Substitutions in a minibinder against a DUF695 domain-containing protein

The surface this binder covered on its target, a DUF695 domain-containing protein, was a patch of aromatic and aliphatic side chains on strands and loops, mixed with polar groups and several positive charges. The binder was a mostly helical minibinder of 67 residues. All the structures and binding outcomes here were computed, and none came from an assay.

Target sequence: MGLLDAIFGRTKQVQPNLDALFALPTAALTLEATAQLPPTGVGAVCFRQVEGGPFARLKAEVTTLLGGAEPEEVHDDYGYTWLVVKRQPSQMSELCTDLHAVNSTLEEAGFGPSLLCTTIGLRADDGRRCALVYLYKRGTFYPFAPVDVQRQDRDNALELQVRALVGGDLPIEPDVSRWFPVWGAPGV

Starting binder: QLKVDFSDDEEVKQLYLDNKKGFKAYAANGTAEQKESLAKELGITPDEVYYVAGFYVFSFDDDEEEQ

Folding the sequences together gives this model.
Amino acid sequence: MGLLDAIFGRTKQVQPNLDALFALPTAALTLEATAQLPPTGVGAVCFRQVEGGPFARLKAEVTTLLGGAEPEEVHDDYGYTWLVVKRQPSQMSELCTDLHAVNSTLEEAGFGPSLLCTTIGLRADDGRRCALVYLYKRGTFYPFAPVDVQRQDRDNALELQVRALVGGDLPIEPDVSRWFPVWGAPGV
Amino acid sequence: QLKVDFSDDEEVKQLYLDNKKGFKAYAANGTAEQKESLAKELGITPDEVYYVAGFYVFSFDDDEEEQ
Repeated sequence: MGLLDAIFGRTKQVQPNLDALFALPTAALTLEATAQLPPTGVGAVCFRQVEGGPFARLKAEVTTLLGGAEPEEVHDDYGYTWLVVKRQPSQMSELCTDLHAVNSTLEEAGFGPSLLCTTIGLRADDGRRCALVYLYKRGTFYPFAPVDVQRQDRDNALELQVRALVGGDLPIEPDVSRWFPVWGAPGV
Repeated sequence: QLKVDFSDDEEVKQLYLDNKKGFKAYAANGTAEQKESLAKELGITPDEVYYVAGFYVFSFDDDEEEQ
């Protein structure tokens, strides 16, 4: 482990670790308890490029793994495709299992290089919104708190608060220039 | 005028690397004004600025050290 990692790891290539998604239910509980920011039960997997017929078969496979609950396919104006998965807010472990299955299925089908991020949404009664965004290639999370999609305003203060609250639960992306504003992310 | 094939990952990567400071500043703050300003500077559309910044964040390998 240690020596071989040093020999092969000239520059640490961040290996995708989809099991990191299973830290999200604990993080969601923390945010609900400490910031009154409960999960919505909506998550999504974002990837680049949609392949017609092969993608339809892939989506059917994903649907089977999700127990027949077909994920909603959303295409945004930027060329990103989102597969949206929904559970009850009380079922975050099930949601993250679903998100893991979507990512794994895409990865096994050869779409690993096209995987971008996975999100879960949180929304407070007072109108605060946040996503926890998993960066597939980096293995890290960052918060994104949109305020006004039209003006493209984000609440940096809320984002920093969320980082502080869940930093013990999740590996947080330390480079804030990578806290990309995922405007229009489903469920946020 | 930049002629970038946005379907070619290496060209998108190179556009980012040649304009790294601007794309990183946009990615960190995300304001519409920053997007419009960078788009005008580069001769590309604001949606293309968003796309390149997203490419950096989502797809860029950690082994890109600039030292």

In the starting model, the binder's third helix lay across the nonpolar patch, while its first two helices reached polar residues such as the target's Arg48, Gln152 and Ser177. Each variant was built on the running best, initially the starting binder, and compared with it.

1. The first variant combined G30N and D63S. The binder's loop residue Gly30 only grazed target Gln152, Arg154, Pro181 and Trp183, and its Asp63, in helix 4, had no stable contact. Predicted binding versus the running best was weaker, so the pair was dropped. Asn30 did rest against target Pro181 and hydrogen-bond to Trp183, and binder Asp62 gained a salt bridge to target Arg138's fellow surface arginine, Arg178. These added contacts did not explain the decline.

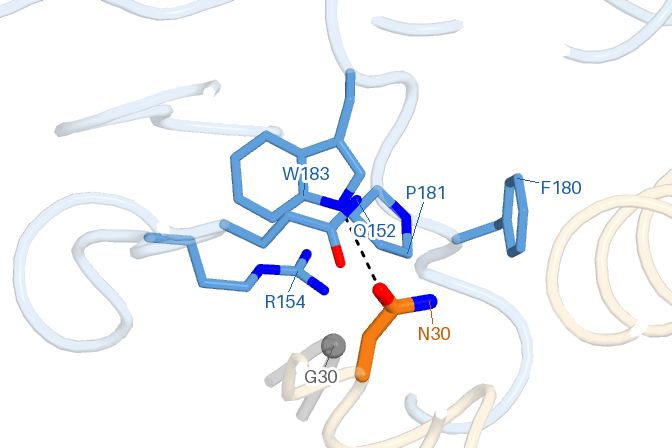
G30N near target Pro181 and Trp183, with the old side chain gray, the new one orange and target residues blue. These views use one predicted model apiece and draw its polar contacts as dashes; the text goes by what most predictions agree on, which may be fewer bonds.

2. N29M and A53E changed a binder loop residue that brushed target Arg154 and a helix 3 alanine that sat against target Phe180. The modelled grip loosened greatly, and neither substitution was kept. No reliable bound arrangement emerged. A larger, charged glutamate may have fitted poorly against the phenyl ring, though the methionine could also have contributed.

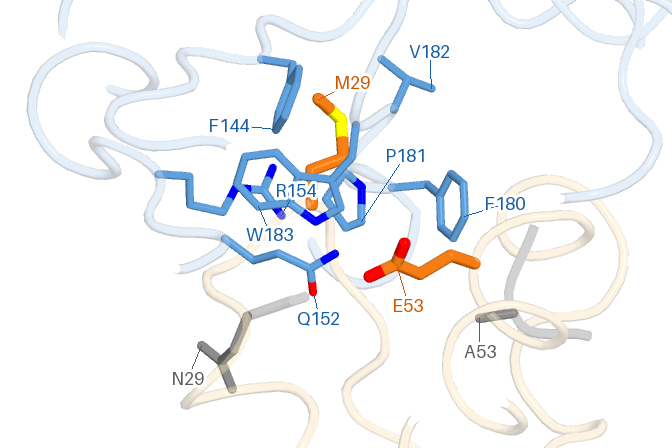
N29M and A53E superimposed on the earlier design's pose, with target Arg154, Phe180 and Trp183.

3. Y50K and S59Y both fell in helix 3. Binder Tyr50 lay against target Tyr78, Phe180 and Trp183 and hydrogen-bonded to the backbone of Pro181 and Trp183, while binder Ser59 skimmed target Leu116 and Lys137. Relative to the running best, the pair made the predicted interaction far weaker and was discarded. The binder could not be placed with confidence. Lysine probably could not replace a ring nested among aromatics, although the extra bulk at position 59 was another possible cause.

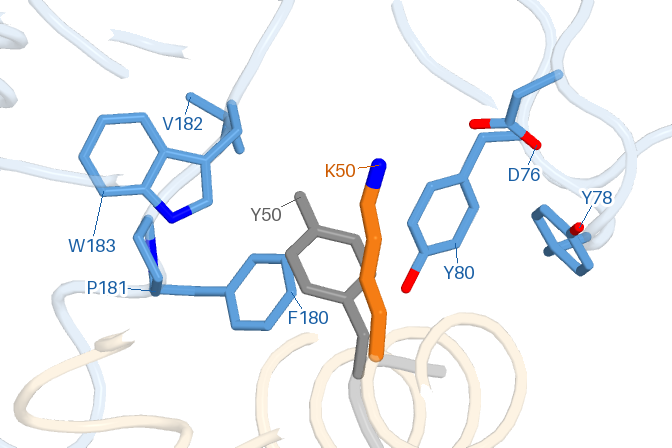
Y50K with target Tyr78, Phe180, Pro181 and Trp183.

4. A53N came with Y56T. In helix 3, Ala53 touched target Phe180, and Tyr56 both leaned on and hydrogen-bonded to target Arg178. Computed binding was far weaker than for the running best, which stayed in place. With no trustworthy pose, the cause was uncertain. Threonine may have been too short to reach the arginine, or asparagine too large and polar for the alanine's spot.

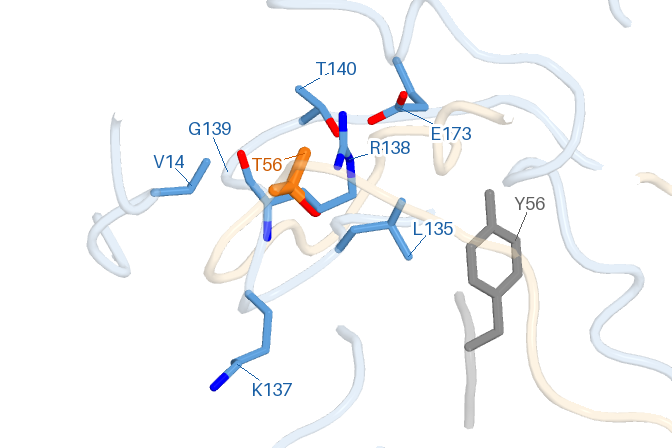
Y56T overlaid on the earlier design's pose, with target Leu135, Lys137 and Arg138.

5. N29Y was paired with F58K. Binder Asn29 made only glancing contact with target Arg154, whereas Phe58, in helix 3, sat among target Tyr80, Leu116, Cys117, Leu135, Phe180 and Val182. The variant's predicted grip loosened sharply, and it was set aside. The model gave no dependable complex. Burying a charge among nonpolar groups is costly, which made F58K the likelier cause, though it was not tested alone.

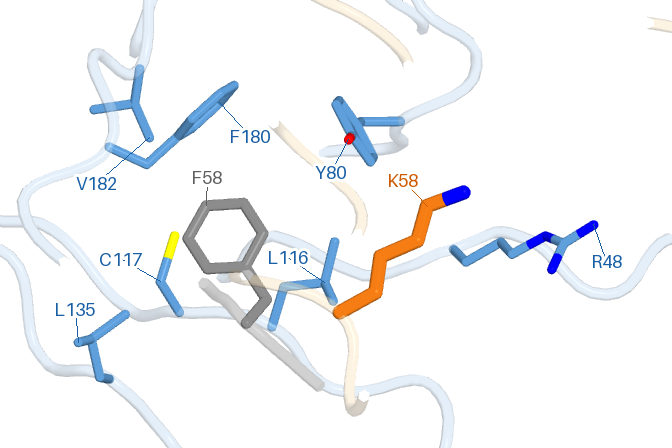
F58K with target Tyr80, Leu116, Leu135 and Phe180.

6. Y50K and F58D replaced two binder rings, one beside target Tyr78 and Trp183 and the other beside target Leu116 and Leu135. Both had also touched target Phe180. The substitutions made the computed interaction much weaker than that of the running best and were not retained. The binding mode was unresolved, plausibly because much of the nonpolar face of helix 3 had become charged. Neither sign of charge had fared well at position 58.

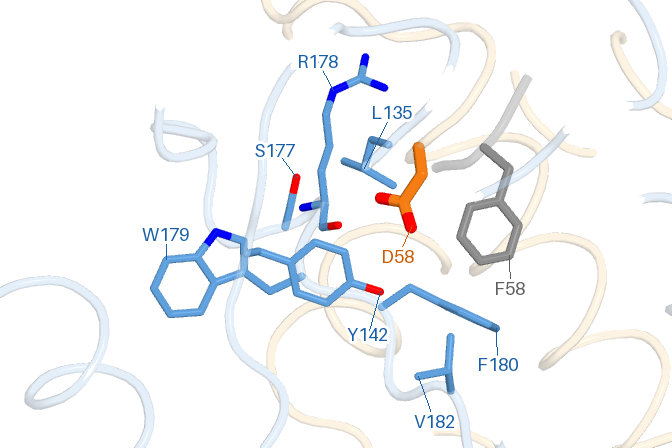
F58D placed on the earlier design's pose, with target Leu135, Phe180 and Val182.

7. A32Q and Y56Q altered a helix 2 alanine at the fringe of target Arg151 and Gln152, and the binder tyrosine that engaged target Arg178. Against the running best, predicted binding was far weaker, and the pair was rejected. No convincing pose was found. Glutamine can still form hydrogen bonds, so this result and variant 4 suggested that the flat ring at position 56 mattered, with the caveat that each carried a second substitution.

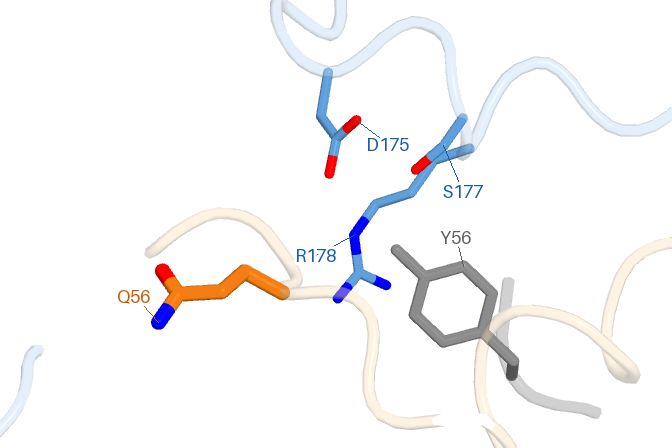
Y56Q superimposed on the earlier design's pose, with target Asp175, Ser177 and Arg178.

8. S59I and D63E changed the binder serine that lightly met target Leu116 and Lys137, and the helix 4 aspartate that had no steady partner. The modelled grip tightened, and this variant became the running best. Ile59 nestled against target Arg48 and Leu116 and made a backbone hydrogen bond to Lys137. Binder Glu63 formed a salt bridge with target Arg138, while binder Tyr56 lost its hydrogen bond to target Arg178. Isoleucine probably extended the nonpolar face, and glutamate's extra methylene may have brought its charge within reach of the arginine. Either or both could have produced the gain.

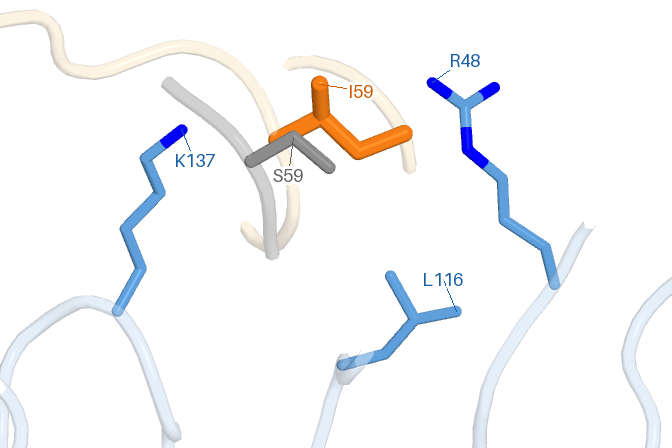
S59I with target Arg48, Leu116 and Lys137.

9. Y26F and Y50F each removed a hydroxyl from the binder. Tyr26, in helix 1, grazed target Gln152, Pro181 and Trp183, while Tyr50 lay among the target's aromatics and bonded to the backbone of Pro181 and Trp183. Relative to the new running best, the predicted interaction became weaker, so both tyrosines stayed. Phe50 still touched target Tyr78, Phe180 and Trp183 but lacked the hydrogen bonds, and Phe26 had no lasting contact. Binder Asp61 picked up contact with target Lys137. The simplest reading was that the Tyr50 hydroxyl added something beyond the ring, although Y26F may have shared responsibility.

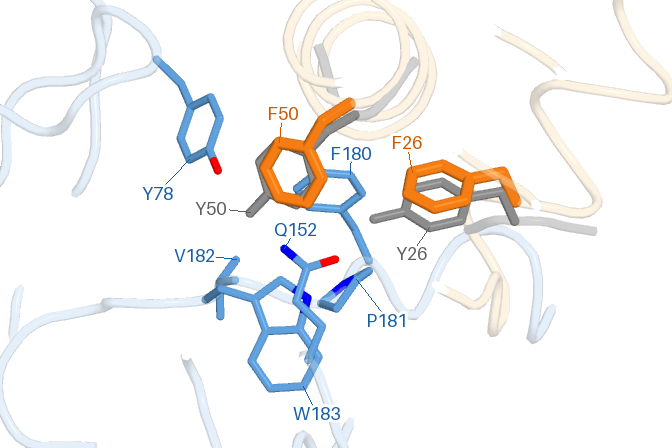
Y50F and Y26F with target Tyr78, Gln152, Pro181 and Trp183.

10. A28E accompanied Y50D. In the running best, Ala28 of helix 1 rested on target Val176 and Ser177, and binder Tyr50 spanned target Tyr78, Phe180, Pro181 and Trp183. Computed binding came out far weaker, and the variant was abandoned. Glu28 kept the alanine's neighbors, but Asp50 reached only target Tyr78, to which it hydrogen-bonded. Binder Tyr56 lost a hydrogen bond to target Ser177, and binder Phe58 lost touch with target Tyr80. Some new contacts formed, but binder Asp47 also came close to the like-charged target Asp77. Losing the ring at position 50 may have let the interface shift.

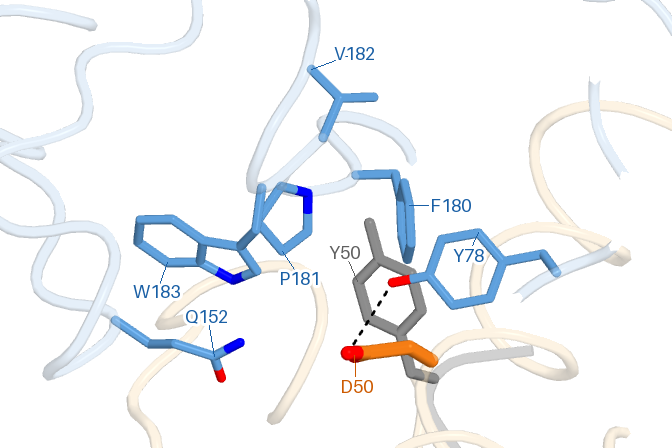
Y50D with target Tyr78, Phe180 and Trp183.

11. D9P and A28K both lay in helix 1, where Asp9 formed a salt bridge with target Arg48 and Ala28 met target Val176 and Ser177. The predicted grip loosened, leaving the running best unchanged. Pro9 made no stable contact. Lys28 retained the alanine's contacts and added a backbone hydrogen bond to target Arg154, and binder Asp61 touched target Lys137. The lost salt bridge, or proline's tendency to disturb helices, probably outweighed those additions.

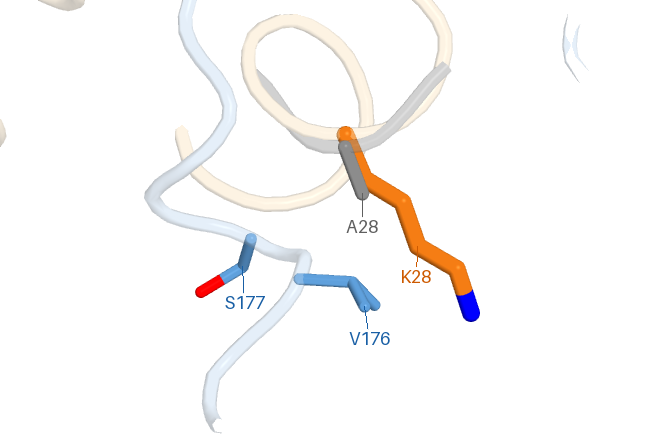
A28K with target Val176 and Ser177.

12. Y26F returned alongside A53S. Binder Tyr26 had marginal contact with target Gln152, Pro181 and Trp183, and binder Ala53 sat on target Phe180. The pair made the modelled interaction weaker than that of the running best and was not carried forward. Ser53 still met target Phe180, which Phe26 only brushed, so the contacts explained little. A hydroxyl may have suited that ring less than a plain methyl group, but Y26F, shared with variant 9, remained a suspect too.

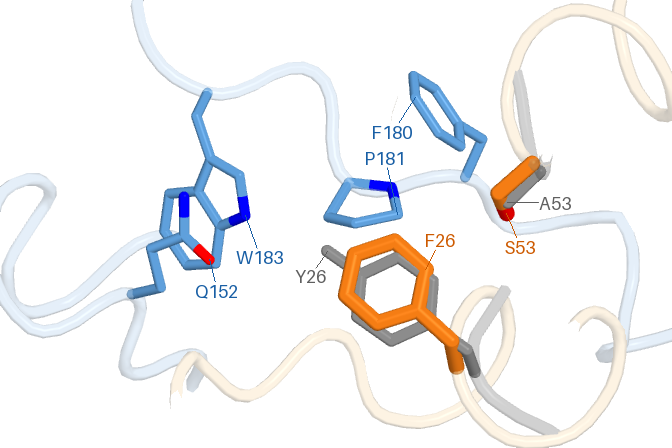
Y26F and A53S with target Gln152, Phe180, Pro181 and Trp183.

13. K35T was combined with I59Q. Lys35, in helix 2, hydrogen-bonded to target Gln152, while binder Ile59 contacted target Arg48 and Leu116 and bonded through its backbone to Lys137. Predicted binding versus the running best was weaker, and both substitutions were dropped. Thr35 scarcely reached target Gln152. Gln59 kept both packing partners and hydrogen-bonded to target Arg48, but lost the bond to Lys137. Threonine was probably too short, and a polar amide may have matched the target's leucine less well than isoleucine did.

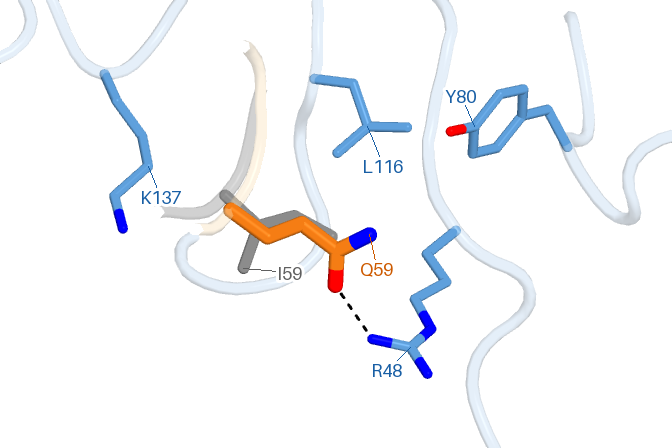
I59Q with target Arg48, Tyr80, Leu116 and Lys137.

14. K24G and A28L changed neighboring turns of helix 1, where Lys24 lay against target Ser177 and Ala28 against target Val176 and Ser177. The computed grip loosened greatly, and the running best stood. Gly24 hardly touched target Ser177, and Leu28 lost that residue while keeping Val176 and adding a backbone hydrogen bond to Arg154. Binder Tyr56 and Ile59 also lost their hydrogen bonds to target Ser177 and Lys137, respectively. Glycine may have destabilized the helix, or the bulkier leucine may have nudged the binder out of position.

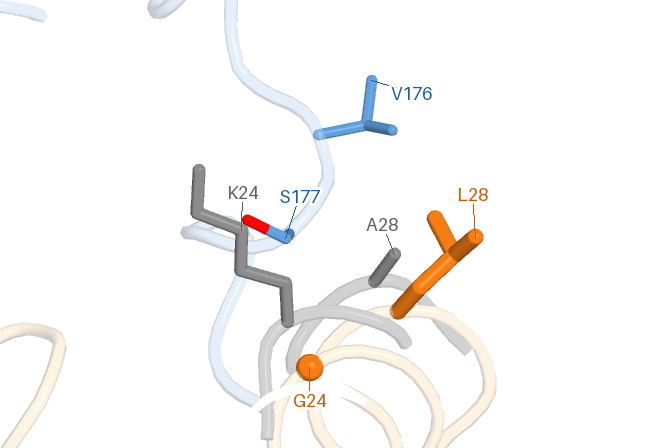
A28L and K24G with target Val176 and Ser177.

15. S7K and K40S changed a binder loop serine and a helix 2 lysine, neither in steady contact with the target. Relative to the running best, they made the predicted interaction stronger, and both were kept. The new residues had no steady contact either. Elsewhere, binder Tyr51 gained contact with target Tyr78, and the backbones of binder Tyr56 and Val57 bonded to target Lys137, while that of Ile59 no longer did. The effect was presumably indirect, and the contacts did not show how it arose.

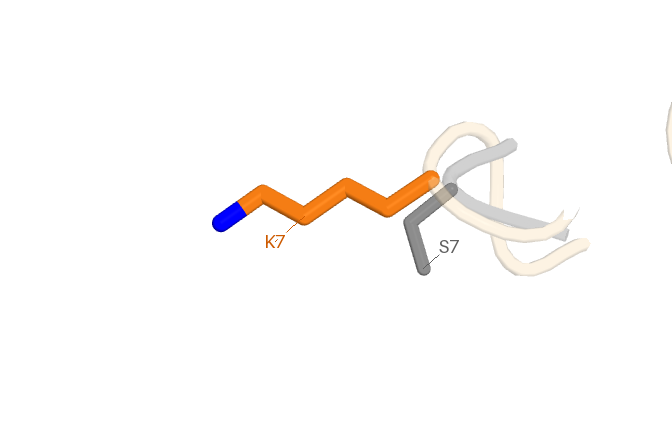
S7K, with no target residue near enough to be drawn.

The best design overall was variant 15, which carried S7K, K40S, S59I and D63E. It was predicted to bind far better than the starting binder, with a confidently modelled interface.

Final binder: QLKVDFKDDEEVKQLYLDNKKGFKAYAANGTAEQKESLASELGITPDEVYYVAGFYVFIFDDEEEEQ

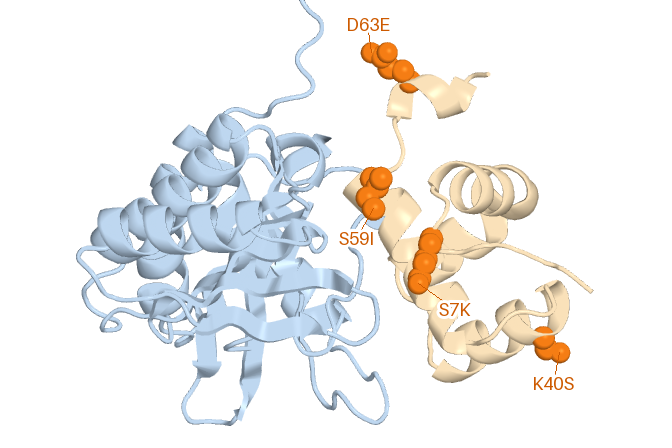
The whole final complex, with the target pale blue, the binder pale orange and side chains that differ from the start as orange spheres.

For this target, the predictions favored a helix with an aromatic, nonpolar face centered on the target's Phe180. On the binder, that meant phenylalanine at 58 for the patch around target Leu116 and Leu135, and tyrosine at 50 for both packing and hydrogen bonds to the backbone of target Pro181 and Trp183. It also meant tyrosine at 56 beside target Ser177 and Arg178, a small alanine at 53, and isoleucine at 59. Binder Val57 completed that face but was never varied.

Around this core, the favored design met the target's positive charges with acids: binder Asp9 paired with target Arg48, and binder Asp62 with target Lys137, Arg138 and Arg178. The salt bridge from binder Glu63 was not among the final contacts, so an acidic helix 4 may have mattered more than any single pairing. Binder Lys24 and Lys35 reached target Ser177 and Gln152, respectively.

The predictions disfavored variants with charges at binder positions 50 or 58, polar replacements at 53, no ring at 56, larger side chains at 28, or proline or glycine substitutions in helix 1. Because every variant changed two residues, each of these single-position preferences remained an inference.